Scientist: The target is a putative Fis-like DNA-binding protein: MNSTDLPACINAKLEHYFSQLKGEKATGVHKMVMNEGESITLKFVLDKVGQNQSEAARILGMNRGTLKKKIELYKL

The starting nanobody, numbered sequentially, is: AVQLQASGGGFVQPGGSLRLSCAASGFRLDLFNMNWFRQAPGKEREFVSEIGAFLDYTYYADSVKGRFTISRDNSKNTVYLQMNSLRAEDTATYYCAKGDPGGLGGGEIDYWGQGTQVTVSS

Co-folded model of the target and the binder:
């Protein structure tokens, strides 16, 4: 399935999204894709480091304050 | 017209289970993040769970993790909340809500459905 073909999985999900519009206009696609991808990435790293936000921020290459805000936003 | 019809609430003993349903009309729910919130008397409405529009990734408040499961059935345009191991503190009115794209974590809510009452008491 998706362990070796992430582009195909993303394309399939986007094809599904556009196929379901039924005449409605597509909107917010960048935010939809990037926020969900980001939340999954942040959760993975946080779990890896036992919820140590300083260590997670270093691994993610993200400012500590920015990480804290995103944790609150995504309910991680 | 957008409508969200929540159902499945009721009275249940501690440790019991309930399944809430939220049927959407006027829009396709699989184009949006879908949410459950709850509000106990005298408290602020709080986030319970969310399912993402793009990957169907699921999010839960700490208080319900491991006990509640959100899912959606696109053929029925319906989102569900399976609630197991219910506790007295889960007593609340439960609301389903339509989020905008990218408003993860119960962020930007476009429309609130009518609530359904869940009462957990011995």
């Amino acid at each position: 399935m998706n362990s070796t073909d992430l582009p195909a999985c993303i394309n399939a999900k986007l094809e599904h999204y556009f196929s379901q519009l039924k005449g409605e206009k597509a909107t917010g696609v960048h935010k939809m894709v990037m926020n969900e991808g980001e939340s999954i990435t942040l959760k993975f790293v946080l779990d890896k480091v036992g919820q140590n936000q300083s260590e997670a921020a270093r691994i993610l290459g993200m400012n500590r304050g920015t990480l804290k805000k995103k944790i609150e936003l995504y309910k991680l | 017209a957008v409508q969200l019809q929540a159902s499945g609430g009721g009275f249940v003993q501690p440790g019991g289970s309930l399944r809430l349903s939220c049927a959407a009309s006027g829009f396709r729910l699989d184009l949006f993040n879908m949410n459950w919130f709850r509000q106990a008397p005298g408290k602020e409405r709080e986030f319970v769970s969310e399912i993402g529009a793009f990957l169907d990734y699921t999010y839960y408040a700490d208080s319900v993790k491991g006990r509640f499961t959100i899912s959606r059935d696109n053929s029925k345009n319906t989102v569900y909340l399976q609630m197991n191991s219910l506790r007295a503190e889960d007593t609340a009115t439960y609301y389903c809500a339509k989020g905008d794209p990218g408003g993860l974590g119960g962020g930007e809510i476009d429309y609130w459905g009518q609530g359904t009452q869940v009462t957990v008491s011995s």

Every effect on binding here is judged from how a computed structure rates at the interface, so neither structures nor outcomes are measured.

What happens with Pro101 to Ala and Leu104 to Ala in the binder's CDR3?

Colleague: That mutant is a poorer predicted binder. In the parent, Leu104 rests against the target's Asn35, Glu36 and Tyr74, while Pro101 only grazes the surface. The mutant has no reliable placement. Lost leucine packing or a looser loop could be responsible, but the two substitutions can't be separated.

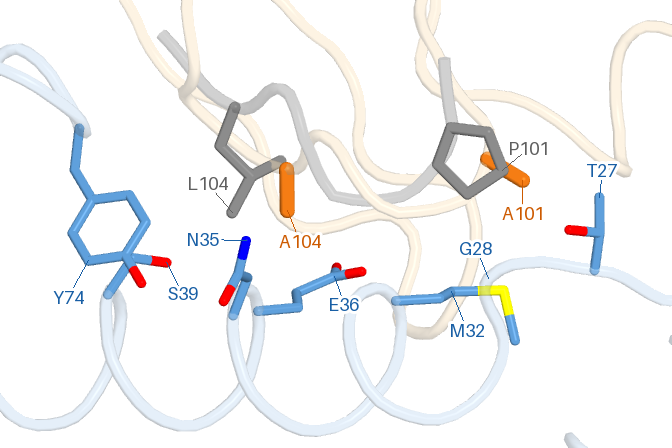
Pro101 to Ala and Leu104 to Ala, with old side chains gray, new ones orange and target residues blue, including Met32, Asn35, Glu36 and Tyr74. Here and below, any dashes link polar atoms that lie close in one sampled model; the text counts only contacts that most of the models share.

Scientist: And Gly105 to Pro, in the same loop?

Colleague: It comes out far ahead in the prediction and becomes the parent. Glycine hardly reaches the target, whereas proline lies against its Tyr74 and Lys75. The binder's Ala53 and Gly103 gain backbone hydrogen bonds to target Glu36 and Asn35 respectively, though Leu104 stops packing against Asn35. The ring probably both adds contact surface and steadies the glycine-rich loop.

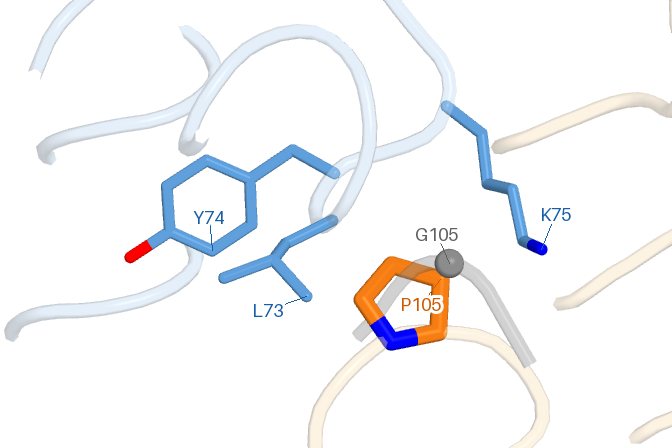
Gly105 to Pro, beside target Leu73, Tyr74 and Lys75.

Scientist: What about Tyr57 to Trp in CDR2, with Gly102 to Arg in CDR3?

Colleague: The pair makes a much poorer predicted binder. Tyr57 lies across target Glu36, Ser39 and Ile40, and the backbone of Gly102 hydrogen-bonds to target Asn35. With both enlarged, no dependable binding arrangement emerges. Crowding at either site is plausible.

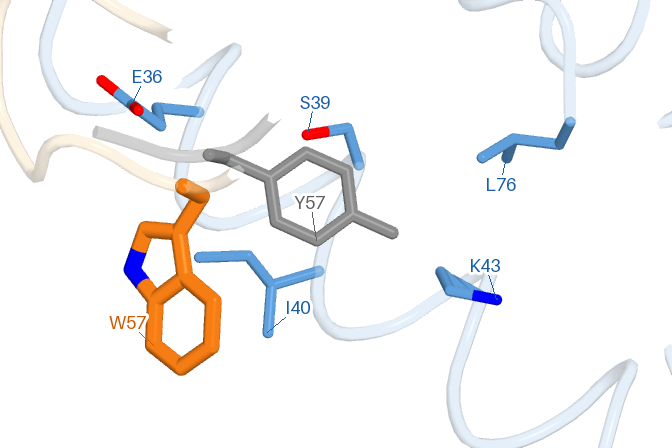
Tyr57 to Trp, near target Glu36, Ser39 and Ile40.

Scientist: How does Phe54 to His in CDR2 fare alongside Pro105 to Leu?

Colleague: It falls far behind in the prediction. Phe54 sits in a largely nonpolar patch formed by target Ile10, Lys13, Leu14, Met32 and Val33. Histidine is more polar, and leucine removes proline's constraint on CDR3. Either could hurt, and the mutant's contacts are too uncertain to say which.

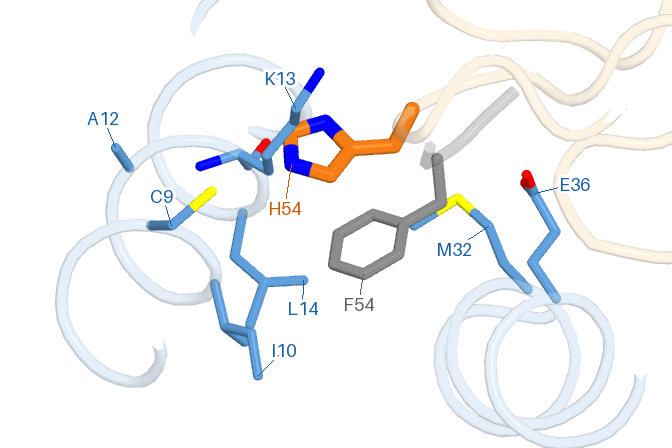
Phe54 to His, overlaid on the parent's pose near target Ile10, Lys13, Leu14 and Met32.

Scientist: Suppose CDR2 takes Gly52 to Ser and Tyr57 to Thr.

Colleague: The result is a poorer predicted binder. Both new residues hydrogen-bond to target Glu36, but the tyrosine's packing disappears, as do the backbone bonds from binder Ala53 and Phe54 to that glutamate. Ala53 also leaves target Met32. The new polar contacts apparently don't repay what is lost.

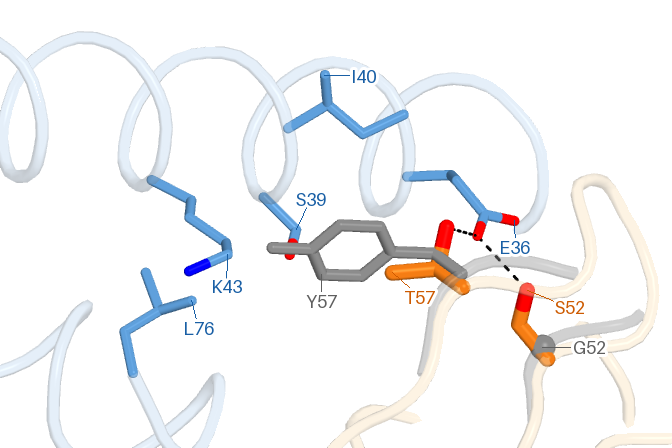
Gly52 to Ser and Tyr57 to Thr, with target Glu36, Ser39 and Ile40.

Scientist: What does Pro105 to Glu do?

Colleague: It puts the mutant far behind in the prediction, with no trustworthy bound position. One might expect glutamate to pair with target Lys75, but any such attraction seems unable to replace proline's packing and its restraint on the backbone.

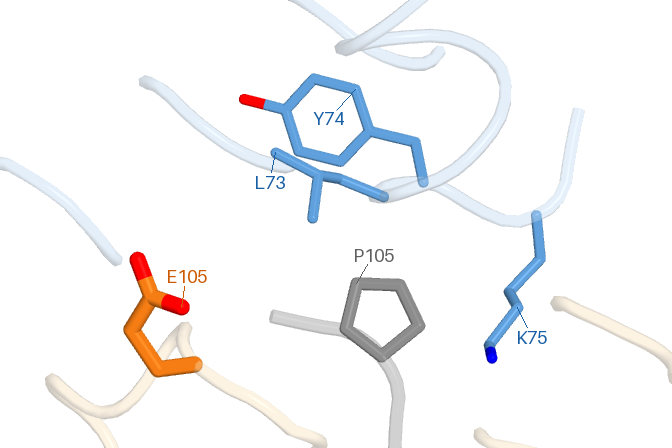
Pro105 to Glu, overlaid on the parent's pose beside target Leu73, Tyr74 and Lys75.

Scientist: And Phe54 to Leu?

Colleague: This one is a poorer predicted binder. Leucine keeps the backbone bond to target Glu36 and still meets Lys13, Leu14, Met32 and Val33, but it no longer reaches Ile10. A smaller hydrophobic side chain appears to suit the patch chemically while filling it less completely.

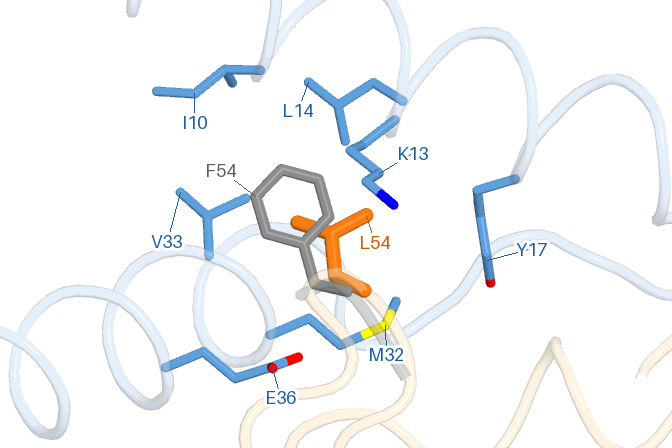
Phe54 to Leu, among target Ile10, Lys13, Leu14, Met32 and Val33.

Scientist: How about Pro105 to Val?

Colleague: Valine gives a much poorer predicted binder, and the complex can't be placed with confidence. It is nonpolar and close to proline in size, so those properties alone seem insufficient beside target Tyr74 and Lys75. That points to the ring and the backbone shape it imposes.

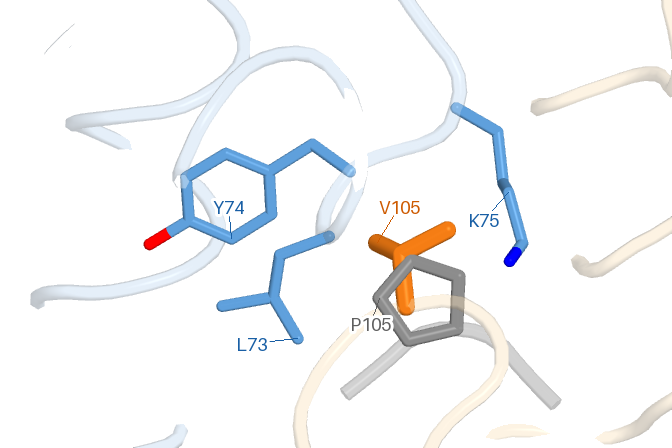
Pro105 to Val, next to target Leu73, Tyr74 and Lys75.

Scientist: What if Leu104 to Gly comes with Pro105 to Tyr?

Colleague: Together they come out far behind in the prediction. In the parent these neighbours cover target Leu73, Tyr74 and Lys75, while the mutant has no clear docking position. Removing both a side chain and a rigid ring may leave the loop too mobile, though neither can be blamed individually.

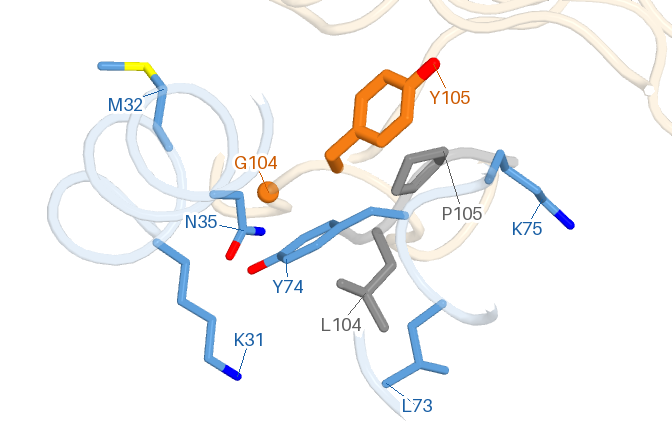
Leu104 to Gly and Pro105 to Tyr, overlaid on the parent's pose near target Asn35, Leu73, Tyr74 and Lys75.

Scientist: In CDR1, what comes of Asn33 to Gly?

Colleague: It is a far poorer predicted binder, without a credible bound structure. Asn33 has no consistent contact with the target, so the contacts don't explain this. It may support the binder's own loops in a way glycine cannot.

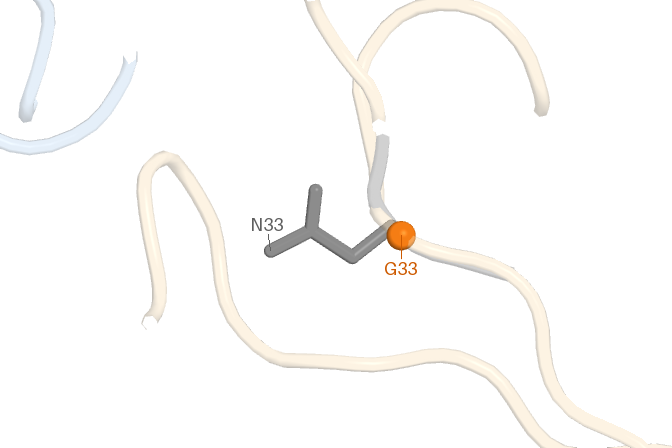
Asn33 to Gly, with no target residue near enough to draw.

Scientist: And Tyr57 to Leu by itself?

Colleague: That comes out behind in the prediction. Leucine still touches target Glu36 and Ile40, but loses Ser39 and the backbone bond to Glu36. Elsewhere, binder Ala53 parts from target Met32, and binder Gly103 loses its bond to target Asn35. Tyrosine's broad ring probably seats CDR2 better along this helix.

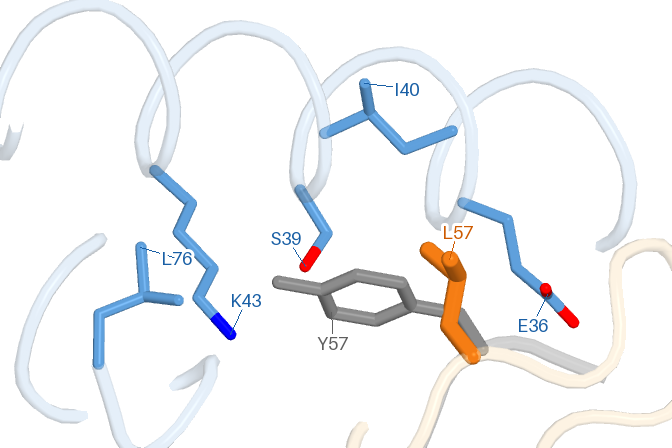
Tyr57 to Leu, beside target Glu36, Ser39 and Ile40.

Scientist: What about Tyr59 to Met, further along CDR2?

Colleague: The mutant is a much poorer predicted binder. Tyr59 hydrogen-bonds to target Ser39 and leans on both Ser39 and Tyr74. Methionine has neither the hydroxyl nor the flat ring, which may be why its complex remains unresolved.

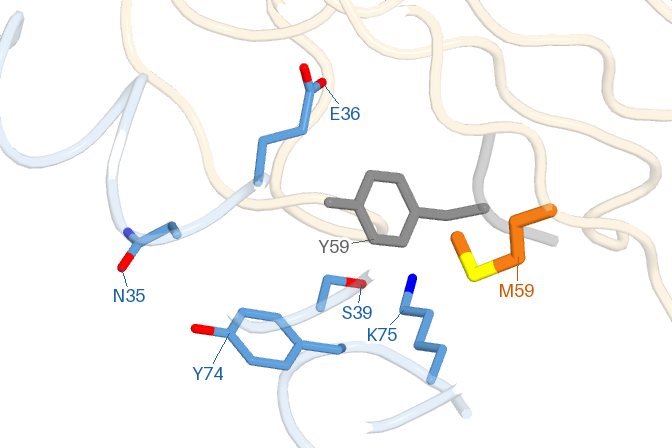
Tyr59 to Met, near target Ser39 and Tyr74.

Scientist: How does Leu31 to Ile in CDR1 compare?

Colleague: It is a better predicted binder, and it joins Pro105 in the parent. Isoleucine meets the same target residues, Tyr17, Gln20 and Leu21. The gains lie elsewhere: binder Arg28 hydrogen-bonds to Gln20, binder Asp30 settles against it, and binder Leu55 contacts target Lys13. Branching nearer the backbone may subtly reposition the loop.

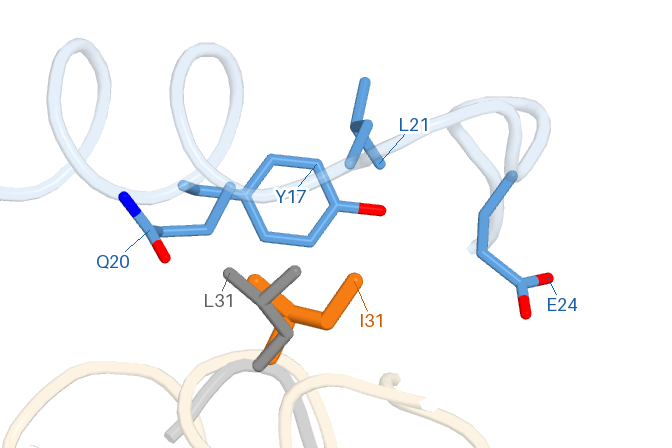
Leu31 to Ile, with target Tyr17, Gln20 and Leu21.

Scientist: What does Tyr59 to Met do in this parent?

Colleague: Again it lands far behind in the prediction. Here methionine merely brushes target Tyr74, and the bond to Ser39 is gone. Other losses include the hydrogen bonds from binder Ala53 to target Glu36 and from framework Lys65 to the backbone of target Lys75. Tyr59 seems to help align a wider stretch of the interface.

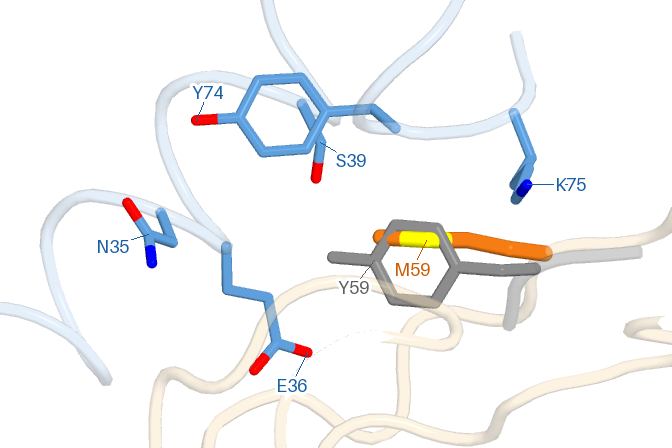
Tyr59 to Met, with target Glu36, Ser39, Tyr74 and Lys75.

Scientist: And Gly102 to Tyr?

Colleague: A much poorer predicted binder results. Tyrosine keeps the backbone bond to target Asn35 and adds packing against Gly28 and Lys31, so the contacts don't account for the drop. The loop may need a backbone shape or a close approach that comes easily to glycine.

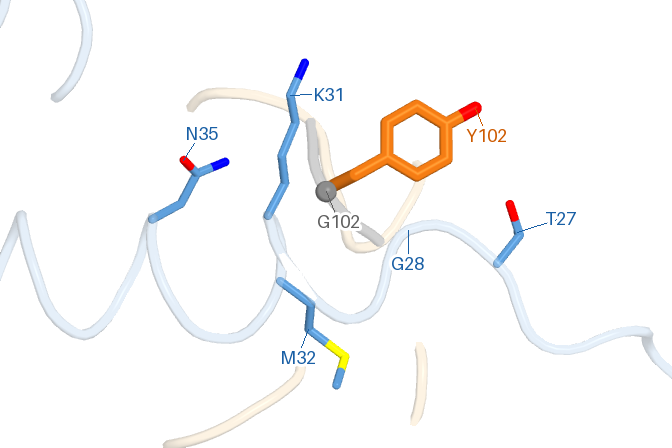
Gly102 to Tyr, beside target Gly28, Lys31 and Asn35.

Scientist: What happens with Phe54 to His alone?

Colleague: It comes out far behind in the prediction, even with Pro105 intact, and has no convincing placement. Leucine kept most of the contacts around target Leu14, Met32 and Val33, which suggests that nonpolar character matters more here than simply having a ring. Phenylalanine supplies both.

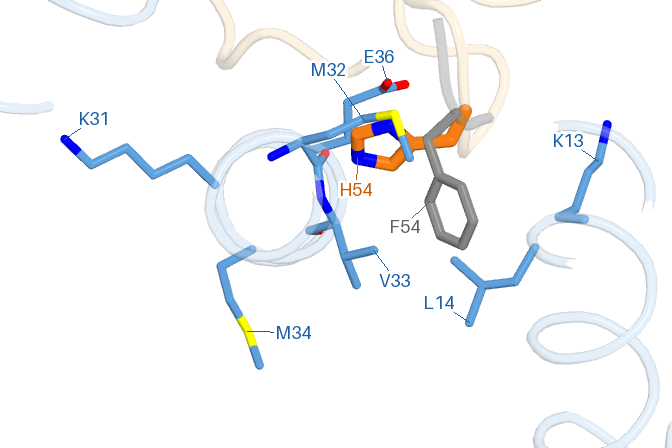
Phe54 to His, overlaid on the parent's pose among target Lys13, Leu14, Met32 and Val33.

Scientist: And Phe54 to Glu with Leu104 to Asn?

Colleague: That combination is a far poorer predicted binder, with no reliable complex. Glutamate would bring a charge to the nonpolar patch, close to the target's own Glu36. Asparagine would replace the leucine against target Leu73 and Tyr74 with a polar amide. Both are plausible costs, but their shares are unknown.

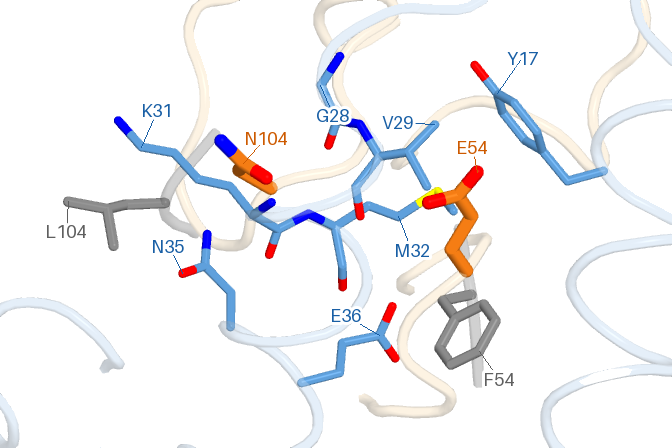
Phe54 to Glu and Leu104 to Asn, overlaid on the parent's pose near target Tyr17, Met32, Asn35 and Glu36.

Scientist: What about Leu29 to Ser and Phe32 to Arg in CDR1?

Colleague: This mutant comes out ahead in the prediction, and both substitutions are kept. Phe32 only skims target Glu24, whereas Arg32 forms a salt bridge with it, and binder Lys98 now does too. Binder Arg28 trades its hydrogen bond to target Gln20 for packing, Asp30 leaves that glutamine, and binder Pro101 shifts from target Met32 to Thr27. Position 29 has no lasting target contact either way. Charge pairing is a likely explanation, but Ser29 could contribute indirectly.

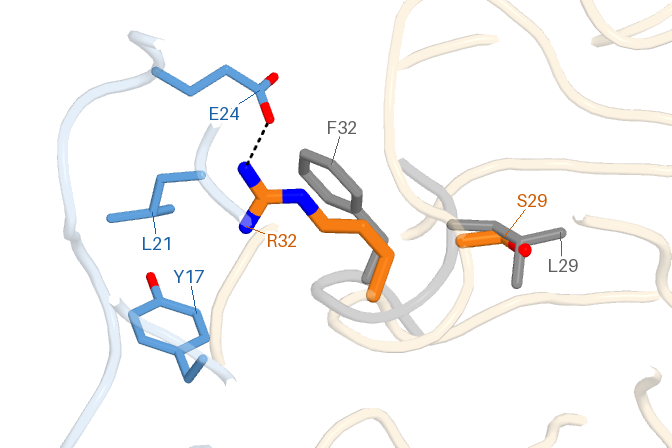
Leu29 to Ser and Phe32 to Arg, with target Tyr17, Leu21 and Glu24.

Scientist: Which design is best overall?

Colleague: The one carrying Leu29 to Ser, Leu31 to Ile, Phe32 to Arg and Gly105 to Pro. It is a far better predicted binder than the start, with a confidently modelled interface. Its sequence is: AVQLQASGGGFVQPGGSLRLSCAASGFRSDIRNMNWFRQAPGKEREFVSEIGAFLDYTYYADSVKGRFTISRDNSKNTVYLQMNSLRAEDTATYYCAKGDPGGLPGGEIDYWGQGTQVTVSS

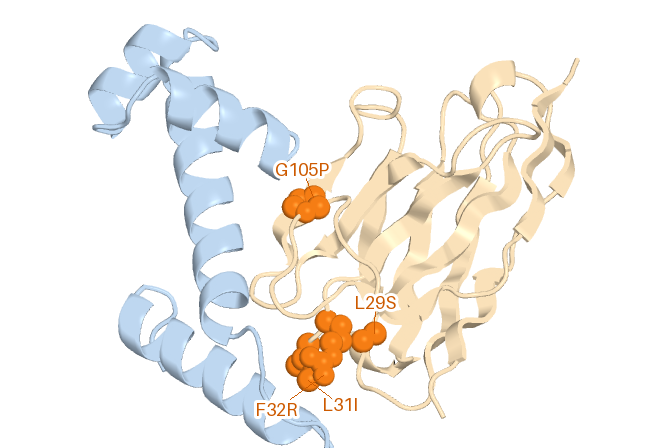
The whole final complex, with the target pale blue, the binder pale orange and side chains that differ from the start as orange spheres.

Scientist: So what does this target want from a binder?

Colleague: The predictions favor a CDR2 whose backbone, from Ala53 to Tyr57, hydrogen-bonds to target Glu36. Around that anchor they prefer Phe54 in the nonpolar patch, Tyr57 across target Ser39 and Ile40, and Tyr59 bonding to Ser39. In CDR3 they favor glycine at 102 and proline at 105, with Leu104 and the proline covering target Leu73 to Lys75. In CDR1 they favor Ile31 against target Tyr17, Gln20 and Leu21, and a positive Arg32 facing target Glu24, seen only together with Ser29.

They argue against a smaller or polar residue at binder position 54, giving up either of those tyrosines, adding bulk at 102, or replacing Pro105. They also favor keeping the binder's Asn33 rather than glycine, even though it makes no steady contact with the target.